The target is a DNA-binding transcriptional regulator from Cytophagales.

Target sequence: MNRIDRLTAILIQLQGKPRIPMEDFEERFGVSRRTIFRDLKSLMEAGVPIGGDAGEGYFIVDGYHLPPVVFNKEEAAALLLGAKLIEQNADSQIAKNFQEAMYKIKAVLKCHDREFLDTLEQSISVIASPTVTNFGFPDSHIAEIQMALAARKIIQIRYHSNYKDQTTDRKVAPLGLVYYSSRWHLIGYCHLRTDLRDFRTDRIQSLNILSDNYHPEDHPNYLEFLQRMIGGTDANEATIRFSKKVTRFIQDQKYHYGFVEERVEGDVVEMKFITPHYEYLARWLLMFIEEATVVSPPKLQGLVASYSQGLITHHQKYFTS

Starting binder: MPPFFKGLTIEQLEEAFREAREAYENGEFEDDQYELENGYIFTEDLLADLEQFLFEYNFFFRR

Here is the predicted structure of the unmutated complex.
């Protein structure tokens, strides 16, 4: 039995009885008392609240009911990558909590898998954007905002406006956390402005969670506010069939019009686009005449038809006589 | 293109940038943000992102 299997078995055994004598572990696993001591210490380092001693037996402190979690090395590597991103993109408390989680995961891995993770940890870096600067505030308060969001509590913040170089006190109903432009933003209803506001969390000088609650139904969804932020509109999806013979001529151009993916079906290539406006895509599609067909949406079909009729009508004025 | 700028033409983005930049230089931002006449909202971060996007677009596609 390897060590990780033994650690898991010890944890299960501790959950099954109020108190386990050292002799029971020695008997079950056929290893020395010193080895069991080392295993128990490893479990305690992973956050298992083990009490007792060899003389009176070992127990788990009341309230610990989490089952053993077993991660393979690929899962742990994915979590390590997440931890590296968090070091640069969250507050110090969130980063610390993530580091403690990674310690617990490493403590139960096999030696070979732990060595694999240590090698990757030394080989992965996340570099902060050169345009990102801290203004000397020690925290961005993400953990506190998470608590207030979940409990639907009003917060009081002391907020430093960078643009005006002014500090104000606000009561805010926190509605959402959004990460963009390499920064965390709090979207909330600001009682000082009587409106929704976007707050940089790293510009919050202090934060207190108040006892007052807010009702989410009294406020718009924070996603509606994001849609008001420049360019936050619905995706305009289109599906176009091109004859295969024209596709080599459009390979560079298609990305300008929002190409997402394609599927080849014999002599036809079906392409999906996400476009800022159907009118621009429709004008481009006219170049291909019968070699491009709009599969969806009907609005784009109508635009192509309308523009085609406009071309006919316009040029026919000049071809009489 | 950054996710917030999808759904607008380059001309619409240039027009929005001009209005927002002018407001920024004239001291009109409040709480580091500004609402355009048409209802679009800029934060300082989005204004900086759009400026960089338009610089790169003009450098690579309109020279």

All structures and binding effects described here are computed, not measured.

The first round puts isoleucine in place of the binder's Thr43, in its second strand. Predicted binding is much weaker, and the starting design remains the template. Threonine hydrogen-bonds to the target's Tyr180 and lies against Asp198, whereas the variant cannot be placed on the target with confidence. Isoleucine is also branched but has no hydroxyl, which suggests that this spot needs a small polar group.

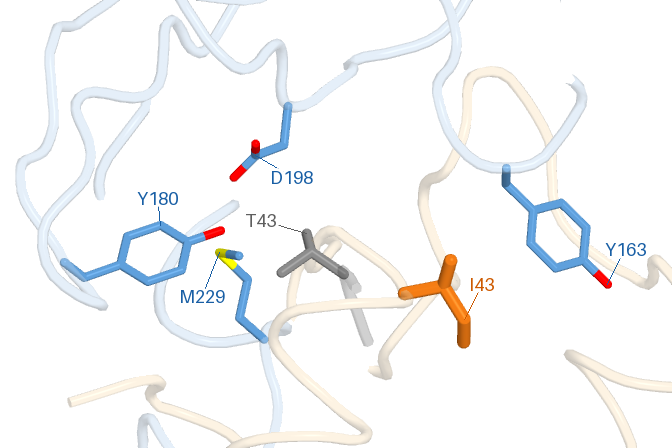
Isoleucine in place of Thr43, overlaid on the template's pose near target Tyr163, Tyr180, Asp198 and Met229, with the old side chain gray, the new one orange and target residues blue. Only one of the repeated predictions is pictured each time, with dashes for its possible hydrogen bonds; the text goes by what most predictions agree on, which may be fewer bonds.

Tryptophan in place of Phe29, in the loop after the binder's first helix, gives a predicted gain and becomes the template. Both rings rest against the target's Tyr163, and the larger indole probably covers it better. The binder's Glu44 also settles against target Asn162.

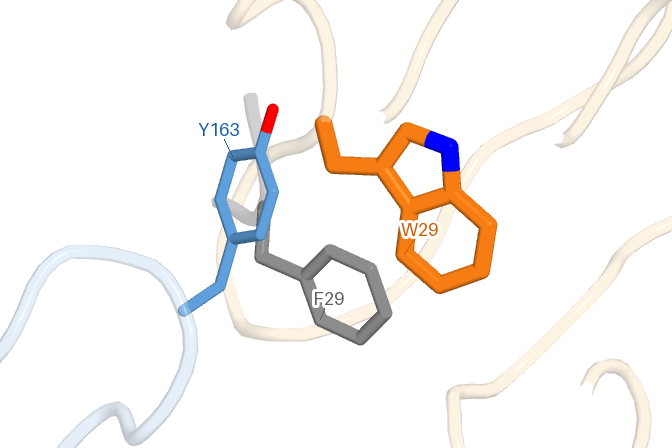
Tryptophan in place of Phe29, beside target Tyr163.

The next round combines phenylalanine in place of each of Lys6, Tyr24 and Glu25 with valine in place of Gly27. The predicted loss is large, and the template stays. Binder position 6 still touches target Pro276 but gives up its backbone hydrogen bond to Gly232. Positions 24 and 27 keep their bonds to target Tyr163, while the binder's Glu28 loses its own. Valine may strain a loop that suits glycine, though no replacement can be blamed individually.

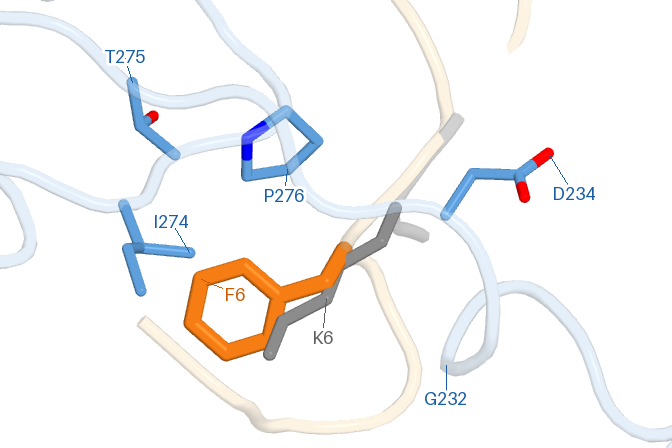
Phenylalanine in place of Lys6, with target Gly232, Asp234, Ile274, Thr275 and Pro276.

With arginine in place of Phe5, in the binder's N-terminal loop, predicted binding is about the same, so the replacement is not kept. Phe5 and the nearby Leu8 lose their nonpolar contact with target Ile230, and the arginine hydrogen-bonds to the backbone of target Gln227. The two effects may roughly cancel.

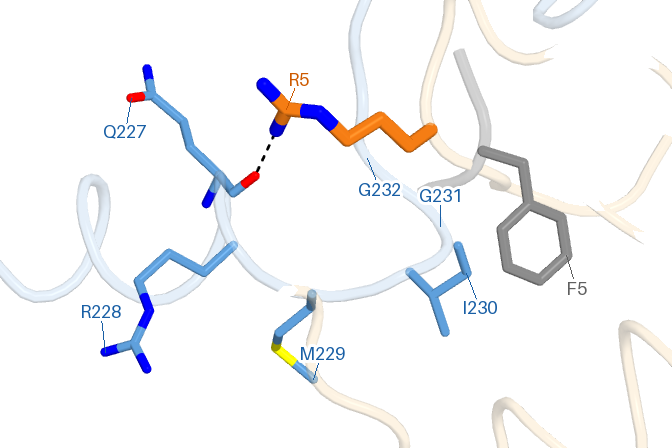
Arginine in place of Phe5, along the target stretch from Gln227 to Gly232.

Isoleucine in place of Pro3, in the same loop, makes no real difference to predicted binding and is set aside. Neither side chain has a lasting contact with the target, which fits the result.

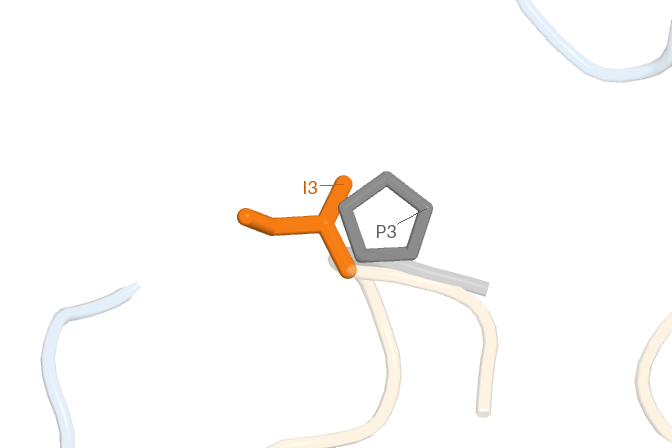
Isoleucine in place of Pro3, with the old binder overlaid on the new pose and no target residue close enough to draw.

Predicted binding is weaker with proline in place of Asp49, in the binder's second helix, so the aspartate stays. It hydrogen-bonds to target Ser181, which proline only grazes. The binder's Asp45 picks up a backbone bond to that serine, evidently without making up the loss. Proline also lacks the amide hydrogen a helix relies on, so local distortion may contribute.

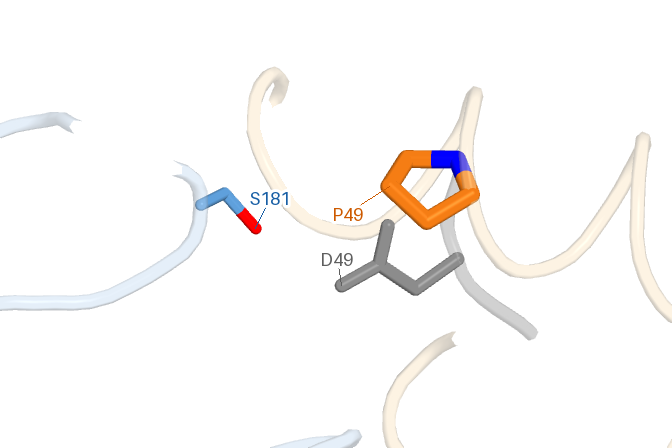
Proline in place of Asp49, next to target Ser181.

Lysine in place of Glu35, in the binder's first strand, leaves predicted binding essentially unchanged and is not adopted. A salt bridge with target Arg228 gives way to two positive charges close together. That this costs so little suggests the bridge adds little, perhaps because flexible side chains can reach water instead.

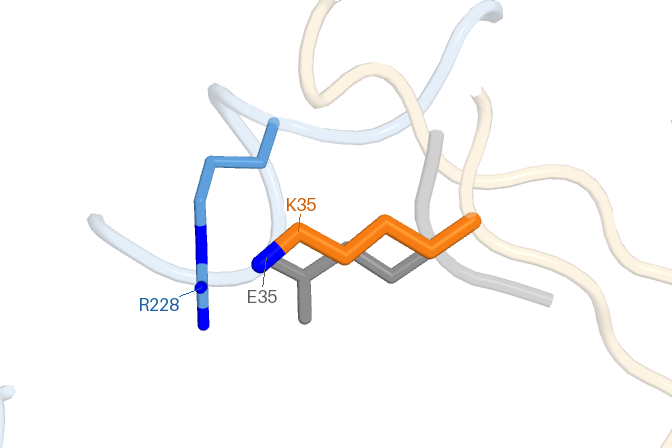
Lysine in place of Glu35, near target Arg228.

The following round brings arginine in place of Phe5, threonine in place of Lys6, aspartate in place of Tyr40 and leucine in place of Phe42. Predicted binding is stronger, and this design becomes the template. The binder shifts on the target, and the backbone of Arg5 now hydrogen-bonds to that of target Met229, Gly231 and Gly232. Thr6 moves from target Gly232 and Pro276 to Thr233. In the second strand, the smaller Asp40 and Leu42 still meet target Ile230, and the backbone of Gly39 gains a bond to target Arg228. Since Arg5 alone was neutral, the gain seems to need some of the accompanying replacements, which may let the two backbones fit together better.

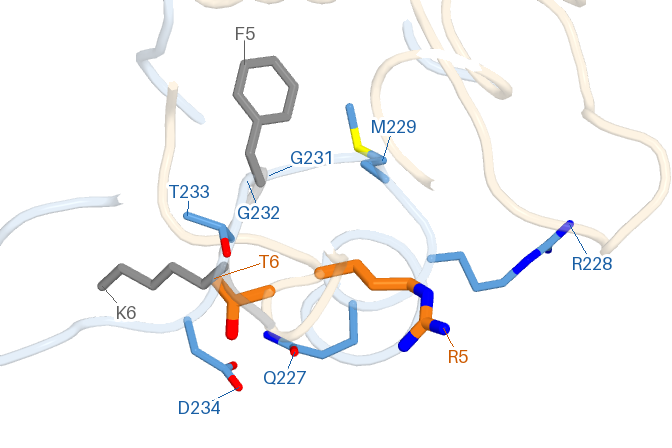
Arginine in place of Phe5 and threonine in place of Lys6, with the old binder overlaid on the new pose, near target Gln227, Arg228, Met229, Gly231, Gly232, Thr233 and Asp234.

Tryptophan in place of both Phe4 and Ile41, asparagine in place of Gly7 and threonine in place of Leu8 together bring a predicted loss, and none is kept. Phe4 nestles among the target's Tyr180, Leu226 and Met229, but Trp4 leaves that patch for Ile230. Thr8 drops leucine's contact with Ile230, and Arg5 loses its backbone bond to Met229. Trp41 reaches further than isoleucine, adding target Asp198 and Leu226, so it may crowd the space that position 4 had used.

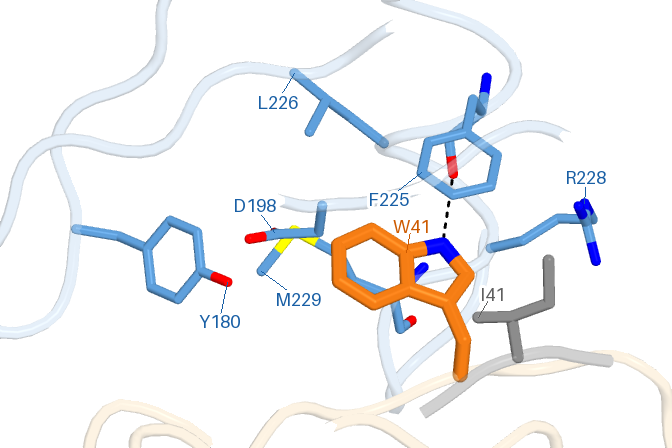
Tryptophan in place of Ile41, among target Tyr180, Asp198, Phe225, Leu226, Arg228 and Met229.

Next come tyrosine in place of both Phe4 and Arg5, leucine in place of Glu30 and methionine in place of Ile41. Predicted binding is far weaker, and the template holds. Position 4 again leaves its hydrophobic patch, and Tyr5 lacks the backbone bonds of Arg5. Leu30 still touches target Arg193 but cannot form the glutamate's salt bridges with Arg193 and Arg197. Met41 keeps isoleucine's partners. Any of these replacements could contribute to the loss.

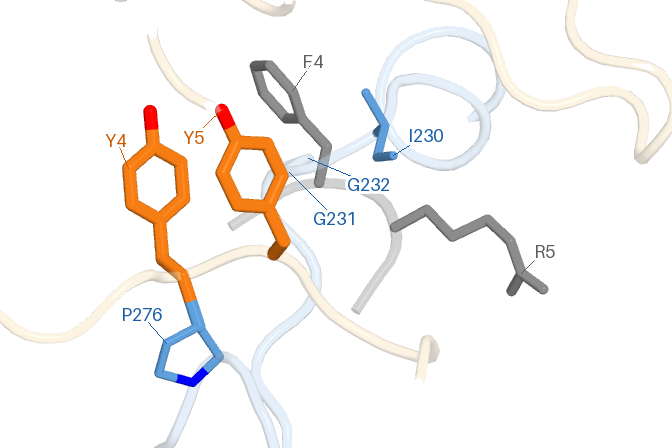
Tyrosine in place of Phe4 and Arg5, with the old binder overlaid on the new pose, near target Ile230, Gly231, Gly232 and Pro276.

On its own, glutamine in place of Ile41 causes a large predicted loss, so isoleucine stays. Glutamine keeps the contacts with target Phe225, Arg228 and Met229, and the backbone bonds to Arg228 and Ile230. However, the binder's Phe4 slips off Leu226 and Met229, and Arg5 loses its bond to Met229. A compact, branched, nonpolar side chain at 41 probably suits this hydrophobic surface and helps seat the N-terminal loop beside it.

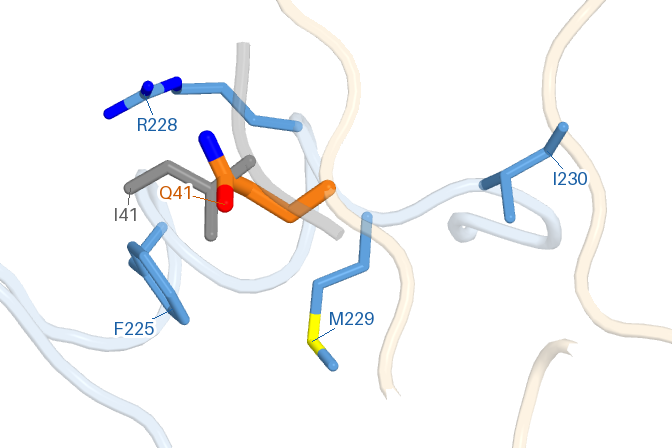
Glutamine in place of Ile41, with target Phe225, Arg228, Met229 and Ile230.

Tyrosine in place of Glu35, histidine in place of Gly39 and aspartate in place of Ile41 make predicted binding much weaker, and all are dropped. The template's contacts from these positions center on target Arg228, but the variant has no reliable pose to compare. Given the glutamine result, a charge against the hydrophobic surface at 41 is a likely cause, though the other replacements may matter too.

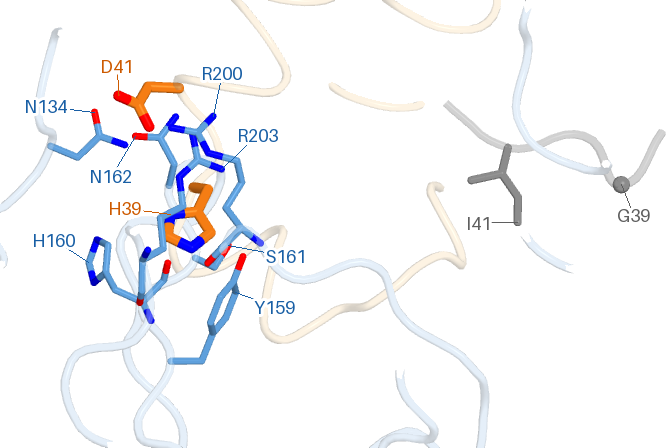
Aspartate in place of Ile41 and histidine in place of Gly39, overlaid on the template's pose, with target Asn134, Tyr159 to Asn162, Arg200 and Arg203.

A predicted loss follows from isoleucine in place of Phe60, late in the binder's second helix, and the template is unchanged. The ring only brushes target Tyr257 and Tyr280, and isoleucine makes no lasting contact. Farther off, binder Phe4 loses target Leu226 and Arg5 loses its bond to Met229. The local contacts alone do not explain the result.

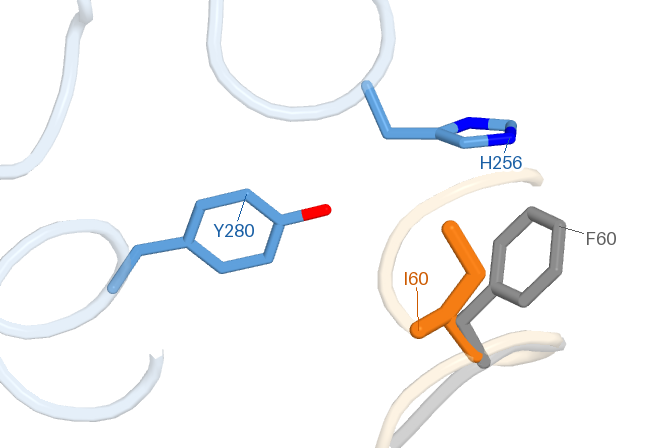
Isoleucine in place of Phe60, with the old binder overlaid on the new pose, near target His256 and Tyr280.

Another round puts isoleucine in place of Pro3, lysine in place of Leu13 and tyrosine in place of Phe17. The result is a predicted gain and a new template. In the first helix, Leu13 hardly reaches target Ile230, whereas Lys13 forms a salt bridge with target Asp234. Ile3, neutral earlier, only skims target Leu226 and Gln227, and Tyr17 stays clear of the target. The binder's Tyr57 also gains contact with target Glu279. The salt bridge is a plausible source of the gain, but it is not tested alone.

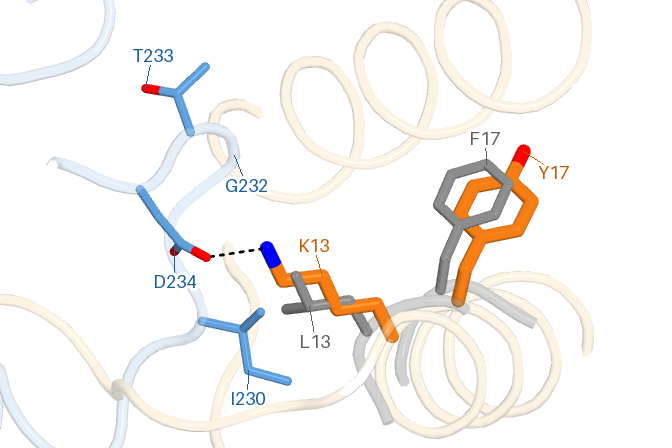
Lysine in place of Leu13 and tyrosine in place of Phe17, with target Ile230, Gly232, Thr233 and Asp234.

With leucine in place of Arg5, arginine in place of Lys13 and valine in place of Leu50, predicted binding is far weaker, and the template stands. Leu5 lacks the backbone bond to target Met229. Arg13 keeps the positive charge but engages target His277 instead of Asp234, and Val50 loses leucine's faint contact with target Ile230 and Gly232. These losses cluster around one target loop and may add up.

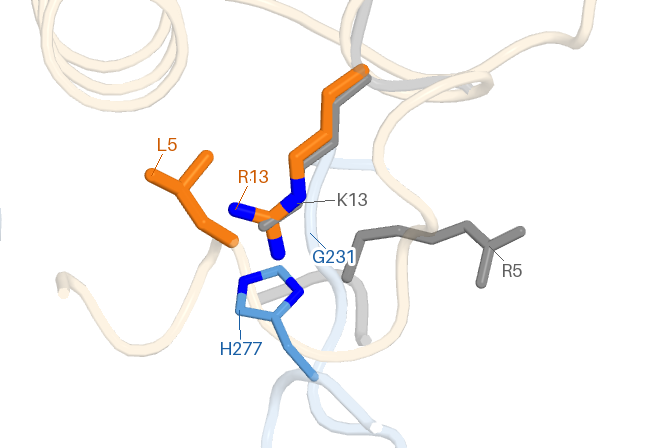
Leucine in place of Arg5 and arginine in place of Lys13, with the old binder overlaid on the new pose, near target Gly231 and His277.

Leucine in place of Asp31, tryptophan in place of Glu44 and valine in place of Leu46 produce a large predicted loss and are not kept. No dependable pose emerges. In the template, Asp31 forms salt bridges with target Arg170, Arg193 and Arg197, Glu44 pairs with Arg203 and hydrogen-bonds to Asn162, and Leu46 lies against Tyr180 and Met229. Removing acids from such a basic surface is probably costly, but the shorter valine may share the blame.

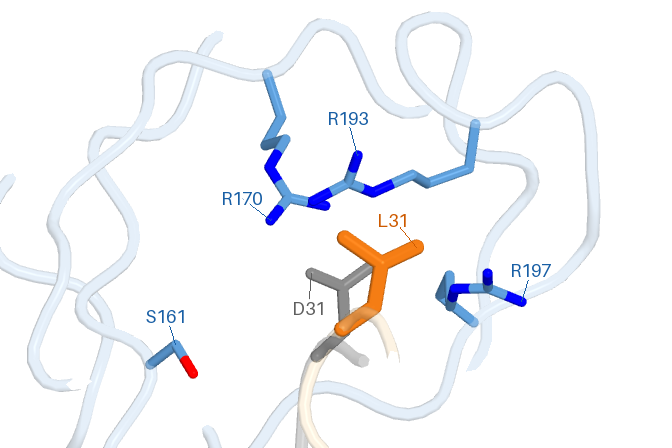
Leucine in place of Asp31, overlaid on the template's pose, with target Ser161, Arg170, Arg193 and Arg197.

The best design overall carries Ile3, Arg5, Thr6, Lys13, Tyr17, Trp29, Asp40 and Leu42. Its predicted binding is much stronger than the starting design's, and its interface is modelled with confidence.

Final binder: MPIFRTGLTIEQKEEAYREAREAYENGEWEDDQYELENGDILTEDLLADLEQFLFEYNFFFRR

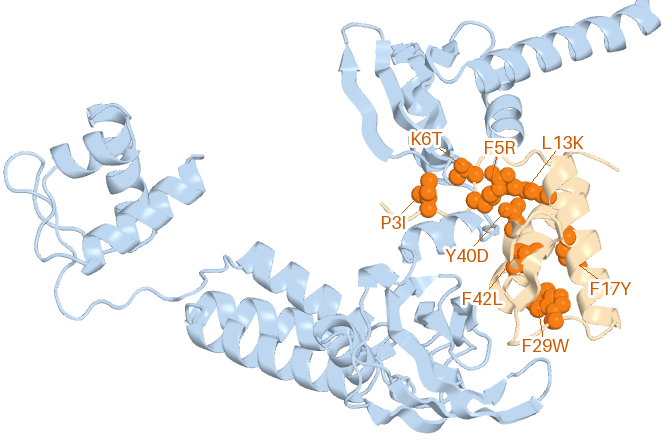
The final complex, with the target pale blue, the binder pale orange and side chains that differ from the start as orange spheres.

Against this target, the predictions favor a binder that pairs an acidic face with a closely fitted hydrophobic one. The binder's Glu30, Asp31, Asp32, Glu44 and Asp45 meet the target's Arg170, Arg193, Arg197, Arg200 and Arg203, although none of these acids is tested alone. Phe4, Ile41 and Leu46 cover the patch formed by target Tyr180, Phe225, Leu226 and Met229, while Leu8 and Leu42 lie against Ile230. The backbones of binder residues 5 and 41 bond to that same stretch.

Single replacements give the clearest guidance, favoring threonine at binder position 43 for target Tyr180, nonpolar isoleucine at 41, tryptophan at 29 for Tyr163, aspartate at 49 for Ser181 and phenylalanine at 60. Arg5 and Lys13 have support only within combinations, and positions 3 and 35 tolerate the single replacements tried. The predictions argue against a polar side chain at 41, losing the hydroxyl at 43 and proline at 49, and more tentatively against enlarging Phe4 or swapping the arginine-facing acids for hydrophobic residues.